Scientist: The target is a DinB superfamily protein from Bacillales: MVNLIKQQFTRTREGVMKALEGVSPEMADVIPVGFNNHIRWQVGHVLYAGELYLFPGKGTLPAEYANFFDTGSKPREWKEGVPSLETLLAELKEQHVRIHDIPDEAFAEKLSKPLMELETFGEIAAMIADHEAMHLGQIQSLKRVVQARVSNPR

The starting minibinder is: MDDEERERQRRRLRRIFRRLLDALRRLRRAVDNGDEEGIAELFEITDTLWDYFFAALRDELPDLYPDRRRRR

The two are predicted to dock like this:
């Protein structure tokens, strides 16, 4: 049986790597006027959410990533120690390997109680895959906005 | 959980997904039209919908997701 959830993670993770082609560290740190975050934050947020919700109790990321990348965090308020885009992309690739190493039967494990009709860990993982796909779309949108401003400087 | 509660929760999840799909289509149109203010607004709308889902995971499944770091 093909694991459709793992296939979706493969598509979104490959999509992120593709979207970052031609994105310099400087571009990744641009917060366009009217926006609240940037591409480097987006990559860290995908990584952080995947770690938190797919690897509960087994996470390997530094605890301070919550301060940098959780929902509601703001790159404008970042202090020292925020990982580079290069570091985040490497960690995203490593996490992708770990996602594929999750045994397929783990996705059928029942939750202690149903939540909004989700009954298994696999159904949570499918929601996380959808969350990543949404953020891939946000990365692609940020890239176009930043590129348009560079190509047509006012 | 009885059948009525399960059906009510199913409808709630479908509404969240329907709103997310609508927001994604609107985002694509805003990008195609160069509507940067609309793009930024749709980022916030979609992030709010996902935050609702994640908060429910943490609040209702503490055995799987103990929330030791989240204060708000």
């Amino acid at each position: 049986m093909v694991n459709l959830i793992k296939q979706q993670f493969t598509r979104t993770r490959e999509g992120v790597m593709k979207a970052l082609e031609g994105v310099s560290p400087e571009m990744a740190d641009v917060i366009p006027v009217g926006f609240n975050n940037h591409i480097r934050w987006q990559v860290g947020h995908v990584l952080y959410a995947g770690e938190l919700y797919l690897f509960p109790g087994k996470g390997t990321l530094p605890a301070e990533y919550a301060n940098f990348f959780d929902t509601g965090s703001k790159p404008r308020e970042w202090k020292e120690g925020v990982p580079s885009l290069e570091t985040l992309l490497a960690e995203l690739k490593e996490q992708h390997v770990r996602i594929h190493d999750i045994p397929d039967e783990a996705f059928a494990e029942k939750l202690s109680k149903p939540l909004m009709e989700l009954e298994t860990f696999g159904e949570i993982a499918a929601m996380i895959a959808d969350h990543e796909a949404m953020h891939l779309g946000q990365i692609q949108s940020l890239k176009r906005v930043v590129q348009a401003r560079v190509s047509n400087p006012r | 959980m009885d059948d009525e509660e399960r059906e009510r929760q199913r409808r709630r999840l479908r509404r969240i997904f329907r709103r997310l799909l609508d927001a994604l289509r609107r985002l694509r149109r805003a990008v195609d039209n160069g509507d940067e203010e609309g793009i930024a607004e749709l980022f916030e709308i979609t992030d709010t919908l996902w935050d609702y889902f994640f908060a429910a995971l943490r609040d209702e499944l503490p055995d799987l997701y103990p929330d030791r770091r989240r204060r708000r």

Colleague: Every structure and outcome here is a computed prediction, not a laboratory measurement.

Scientist: What happens with Leu27→His/Phe54→Ile, one mutation in each binder helix?

Colleague: The modelled interface deteriorates, so the starting design remains the current lead. Phe54 lies against the target's Tyr53, Ile128 and His131, while the smaller isoleucine reaches only Tyr53. Position 27 goes from grazing target Ser141 to resting on Met134, and the binder shifts, losing contacts around target Arg144 and Val145. Losing the aromatic ring is a plausible cause, but the mutations are not tested separately.

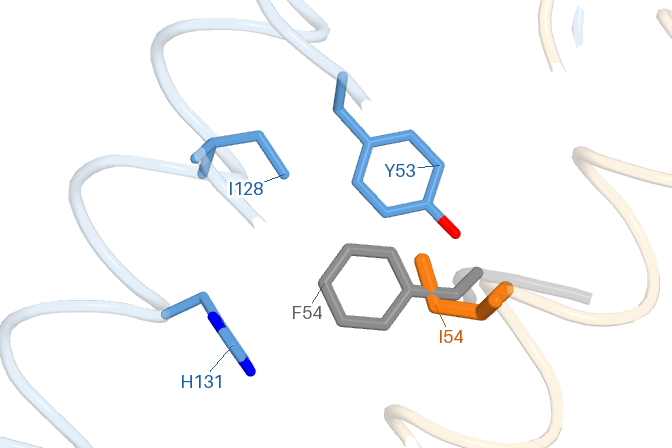
Phe54→Ile beside target Tyr53, Ile128 and His131, with the old side chain gray, the new one orange and target residues blue. Each close-up shows one of several predicted models, with close polar atoms joined by dashes; the discussion ignores those that don't recur across predictions.

Scientist: What about Tyr65→Leu, in the loop after the second helix?

Colleague: The modelled interface deteriorates sharply, and tyrosine stays. Its ring rests on the target's Tyr53 and Pro56, and it hydrogen-bonds to the Tyr53 backbone. Leucine has neither ring nor hydroxyl. This design cannot be placed reliably on the target, so its contacts are unknown.

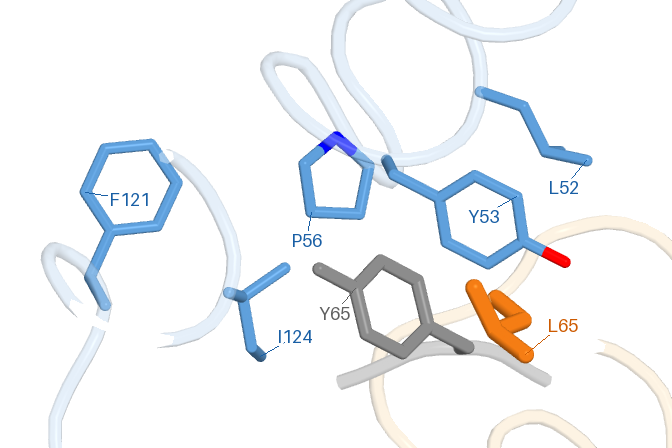
Tyr65→Leu with target Leu52, Tyr53, Pro56, Phe121 and Ile124.

Scientist: And Glu60→Arg/Leu61→Val, where that helix meets the loop?

Colleague: There is a large deterioration in the modelled interface, and neither mutation is kept. In the current lead, Glu60 forms a salt bridge with target Lys113 and touches Leu115, while Leu61 sits against target Leu111 and Leu115. The variant's placement is uncertain. Arginine may repel the lysine and valine may fall short of the leucines, but their effects cannot be separated.

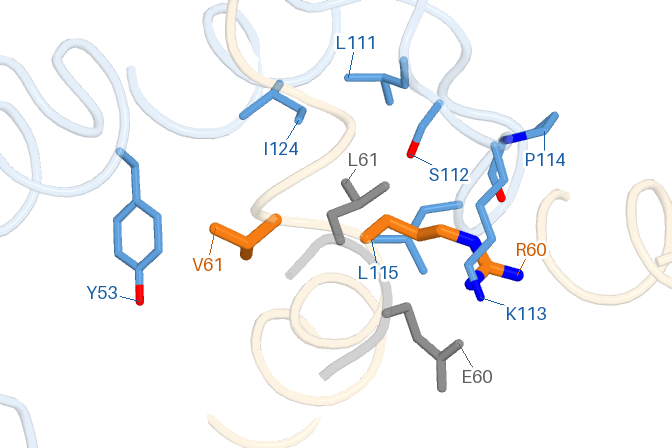
Glu60→Arg/Leu61→Val laid onto the earlier design's pose, near target Leu111, Lys113 and Leu115.

Scientist: How does Tyr65→Phe fare?

Colleague: The modelled interface deteriorates greatly, so the current lead stands. Phenylalanine still meets target Tyr53 and Pro56, but the backbone hydrogen bond disappears. Elsewhere, binder Asp63 loses its bond to target Ser112, and binder Val31 leaves target Ser141. Since only a hydroxyl is removed, that group probably helps hold the loop in place.

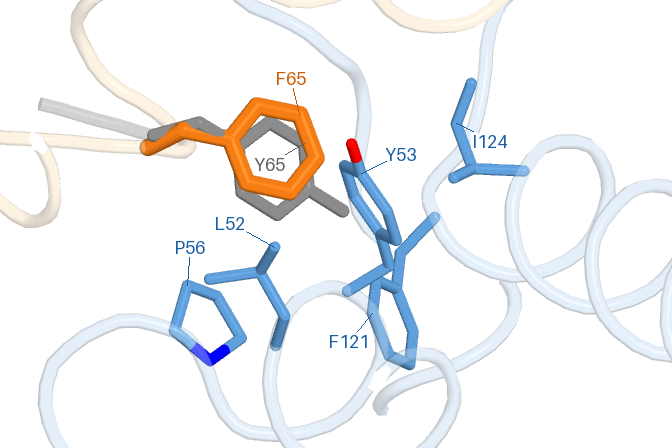
Tyr65→Phe among target residues including Tyr53 and Pro56.

Scientist: What does Arg6→Trp do, early in the first helix?

Colleague: It leaves the modelled interface about the same and is not adopted. Arg6 has no consistent partner, whereas tryptophan lies on target Pro114 and Met116. Binder Val31 also loses touch with target Ser141. An added contact does not necessarily make a better design.

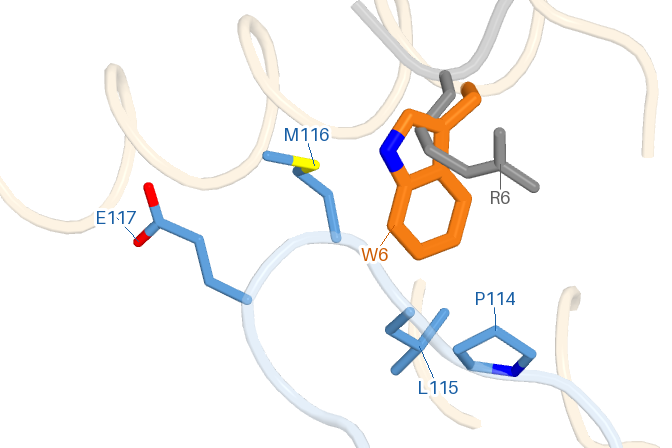
Arg6→Trp near target Pro114 and Met116, with the old binder laid onto the new pose.

Scientist: And Tyr65→Met, back in the loop?

Colleague: The modelled interface deteriorates, and tyrosine is retained. Methionine gives up the contacts with target Tyr53 and Pro56 and settles against Leu111 and Phe121. The binder shifts, and its Leu61 and Leu64 change partners. A flexible side chain can apparently find other hydrophobic packing, but like leucine and phenylalanine it cannot supply tyrosine's hydroxyl.

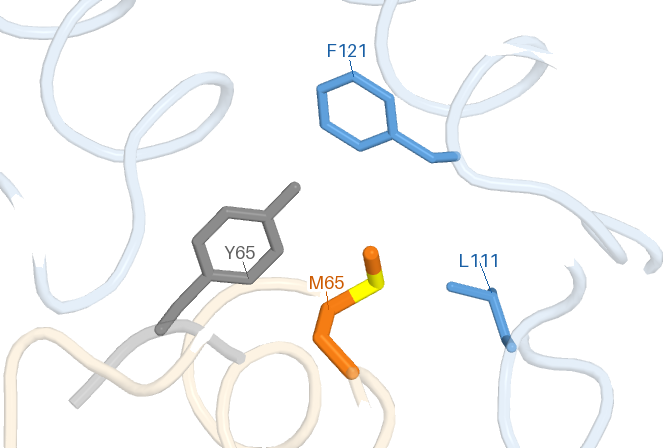
Tyr65→Met beside target Leu111 and Phe121, with the old binder laid onto the new pose.

Scientist: What comes of Leu13→Phe/Phe17→Arg, a turn apart in the first helix?

Colleague: The modelled interface improves, and this design becomes the current lead. Leu13 touches target Met116 and Leu118; the larger phenylalanine keeps both and adds Glu117 and Met127. Position 17 trades packing against target Met127 for a salt bridge with Asp130. The pair may be complementary, with one covering the hydrophobic patch and the other meeting a nearby charge, though neither can be credited alone.

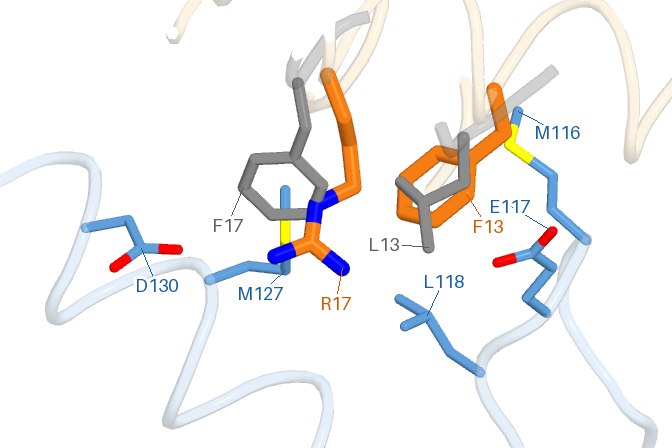
Leu13→Phe/Phe17→Arg with target Met116, Glu117, Leu118, Met127 and Asp130.

Scientist: How about Glu60→Asp, at the end of the second helix?

Colleague: That makes the modelled interface deteriorate, so glutamate stays. Aspartate preserves the salt bridge to target Lys113 but loses a backbone hydrogen bond to it, along with the Leu115 contact. Binder Leu61 also moves from target Leu111 and Leu115 to Tyr53. Charge alone seems insufficient here, and glutamate's extra methylene may help seat this segment.

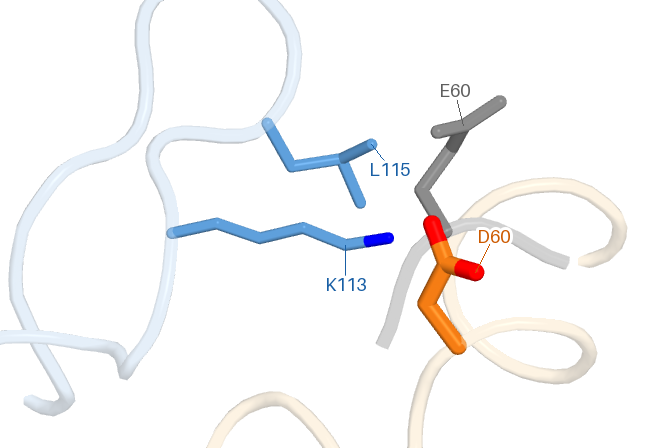
Glu60→Asp beside target Lys113 and Leu115.

Scientist: What about Gln9→Glu/Phe54→Tyr, one in each helix?

Colleague: The modelled interface deteriorates severely, and both are dropped. Gln9 only brushes target Met116 in the current lead, while Phe54 nestles among target Tyr53, Ile128 and His131. No dependable arrangement emerges for the variant. An added hydroxyl might fit poorly among those residues, but the new negative charge at position 9 could also contribute.

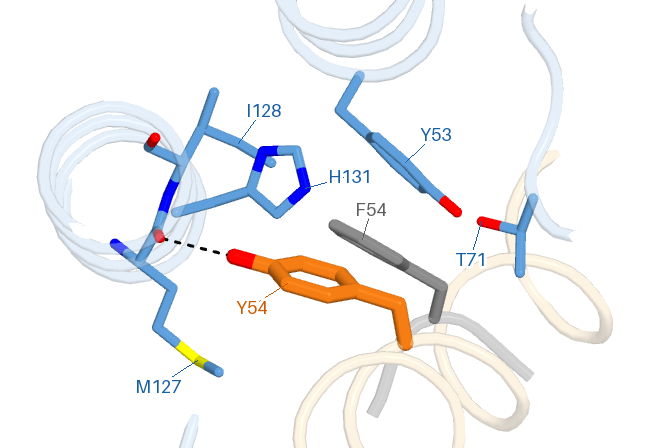
Phe54→Tyr with target Tyr53, Thr71, Met127, Ile128 and His131.

Scientist: And Asp63→Pro, in the loop?

Colleague: Here the modelled interface deteriorates steeply, leaving the current lead in place. Aspartate hydrogen-bonds to target Ser112, whereas proline merely skims Gly57. Neighbouring contacts rearrange, with binder Leu61 leaving target Leu111 and binder Leu64 leaving target Pro56. Both the missing bond and proline's restricted backbone could disturb the loop.

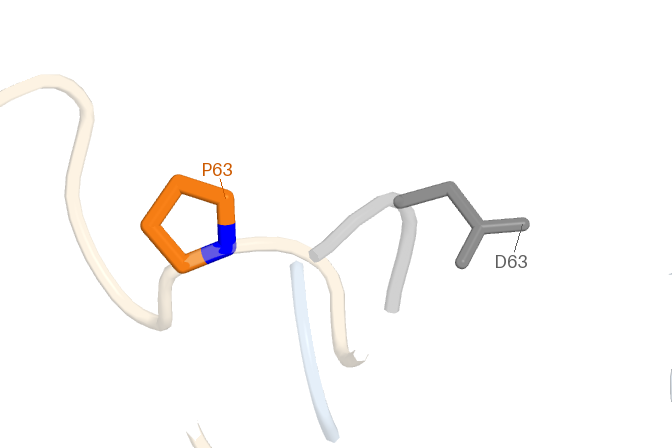
Asp63→Pro with the old binder laid onto the new pose and no target residue close enough to draw.

Scientist: What does Arg10→Ala do in the first helix?

Colleague: It improves the modelled interface and joins the current lead. Alanine touches target Glu117, just as arginine does. Binder Gln9 gains a hydrogen bond to the backbone of target Met116, while binder Arg14 loses contact with Glu117. A small, helix-favoring residue may let this stretch settle, but the contacts do not clearly explain the gain.

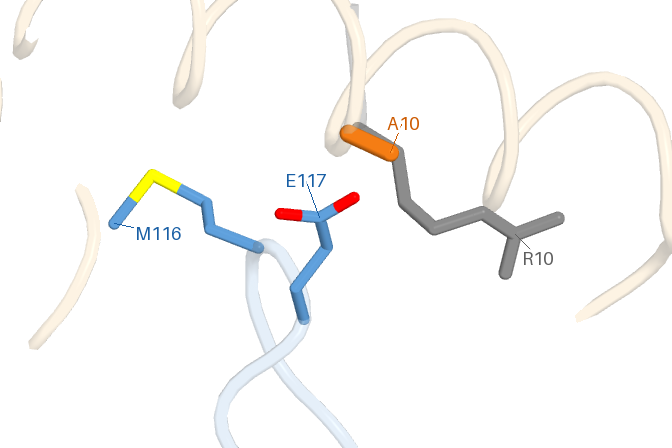
Arg10→Ala near target Met116 and Glu117.

Scientist: How does Val31→Thr/Arg58→His turn out, late in the first and second helices?

Colleague: With this pair the modelled interface improves, and both are carried forward. Threonine is close to valine in shape and keeps its packing against target Ser141 and Arg144, adding a hydrogen bond to Ser141 and a backbone one to Arg144. His58 retains arginine's hydrogen bond to target Tyr53 and also lies against that residue. Binder Leu27 gains contact with target Gly137 and Gln138, although some contacts elsewhere fade. Combining packing with hydrogen bonding may help at either site, but each mutation's share is unknown.

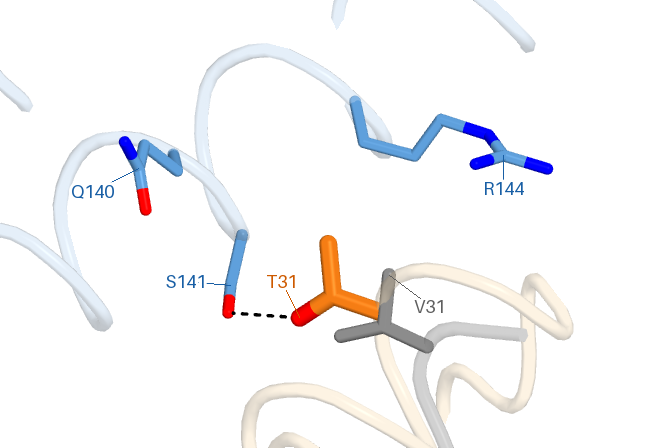
Val31→Thr with target Gln140, Ser141 and Arg144.

Scientist: And His58→Arg/Glu60→Leu, both in the second helix?

Colleague: The modelled interface deteriorates, so His58 and Glu60 remain. Arginine still hydrogen-bonds to target Tyr53 and gains a salt bridge with Asp70, but gives up the packing against Tyr53. Leucine touches target Leu115 yet cannot pair with the charge of Lys113. Binder Leu61 and Asp63 lose their usual partners too. Together with the aspartate result, this suggests that position 60 needs both length and charge, though the change at 58 clouds that inference.

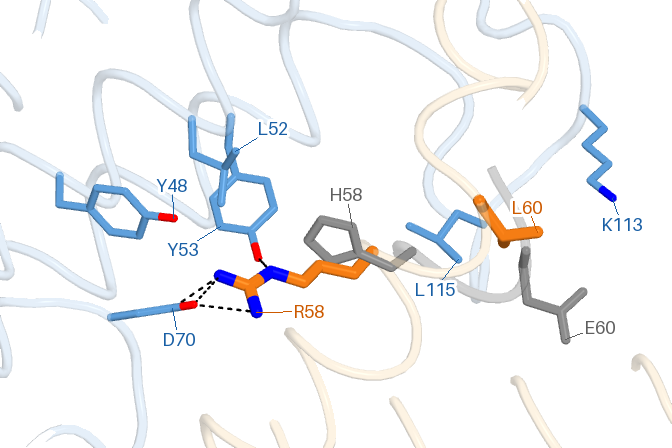
His58→Arg/Glu60→Leu near target Tyr53, Asp70, Lys113 and Leu115.

Scientist: What about Ala40→Ile, earlier in that helix?

Colleague: The modelled interface holds roughly steady, and alanine stays. It already touches target Phe35, and isoleucine extends the contact to Gly34. There seems to be room for more bulk beside this target loop, but little reward for it.

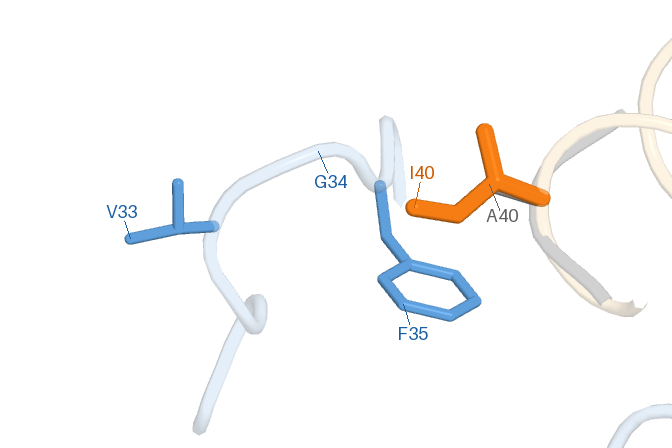
Ala40→Ile beside target Val33, Gly34 and Phe35.

Scientist: What follows from Arg17→Asp/Asp63→Glu, in the first helix and the loop?

Colleague: The modelled interface deteriorates, and the pair is set aside. In the current lead Arg17 rests against target Met127, whereas aspartate finds no lasting partner and may be repelled by target Asp130. At position 63, the longer glutamate replaces a hydrogen bond to target Ser112 with a glancing contact. Either loss could account for the result.

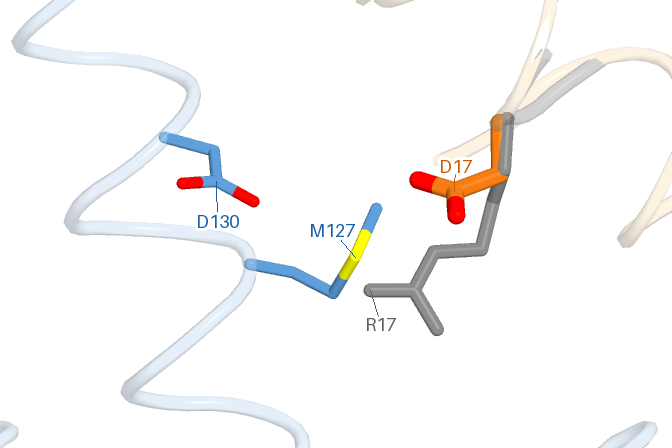
Arg17→Asp with target Met127 and Asp130.

Scientist: And Arg14→Lys/Asn33→Ala, both in the first helix?

Colleague: There is no appreciable change in the modelled interface, and neither is taken up. Lysine reproduces the packing and salt bridge that Arg14 now makes with target Glu117, so either positive side chain appears to serve. Position 33 only grazes target Arg144 in both designs. Binder Gln9 regains its bond to the backbone of target Met116, without evident benefit.

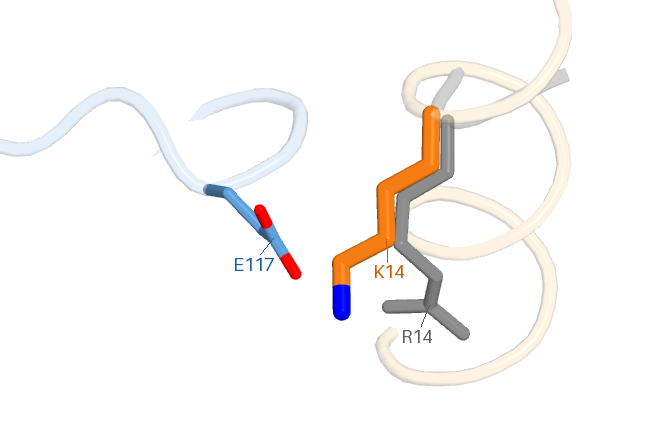
Arg14→Lys beside target Glu117.

Scientist: What does Arg69→Ser do, in the binder's tail?

Colleague: The modelled interface is essentially unchanged, and the current lead stands. Neither side chain makes sustained contact with the target. A salt bridge appears between binder Arg17 and target Asp130, but brings no clear advantage.

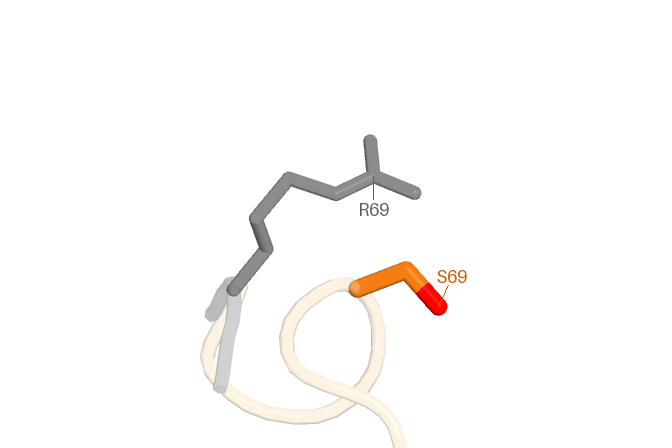
Arg69→Ser, with no target residue near enough to draw.

Scientist: Which design is best overall?

Colleague: The one carrying Arg10→Ala/Leu13→Phe/Phe17→Arg/Val31→Thr/Arg58→His. Its modelled interface is greatly improved over the start and is predicted with confidence.

Its sequence is: MDDEERERQARRFRRIRRRLLDALRRLRRATDNGDEEGIAELFEITDTLWDYFFAALHDELPDLYPDRRRRR

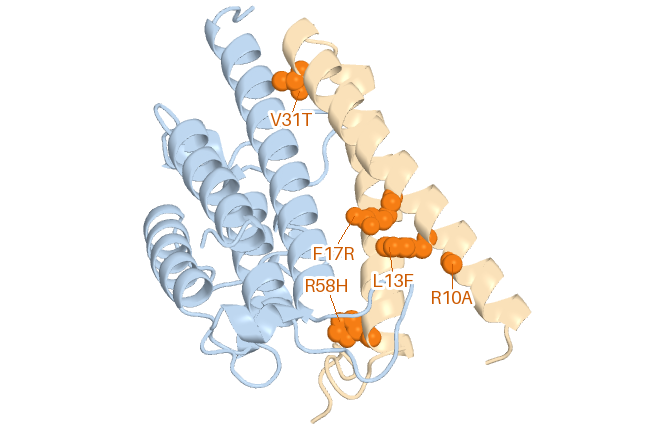
The whole final complex, with the target pale blue, the binder pale orange and side chains that differ from the start as orange spheres.

Scientist: So what does this target want from a binder?

Colleague: The predictions favor an aromatic face on the binder's second helix. Phe43 meets target Phe35 and Leu142, Trp50 meets target Met127 and His131, Phe53 covers target Met116 and Leu118, and Phe54 sits among target Tyr53, Ile128 and His131. Of these, only Phe54 is varied, and both replacements fare worse, each alongside another mutation.

On the first helix, they favor a small residue at 10, an aromatic at 13 together with arginine at 17, and a positive charge at 14 facing target Glu117. Thr31 and the second helix's His58, which both pack and hydrogen-bond, are favored as a pair.

Around the loop, they favor keeping Glu60 for its reach and charge, Leu61 for hydrophobic packing, Asp63 for its bond to target Ser112, and Tyr65 with its hydroxyl. They argue against replacing that tyrosine, shortening Glu60, putting proline at 63 and, less certainly, placing an acid at 17. Extra bulk at 6 or 40 adds contacts without a predicted gain.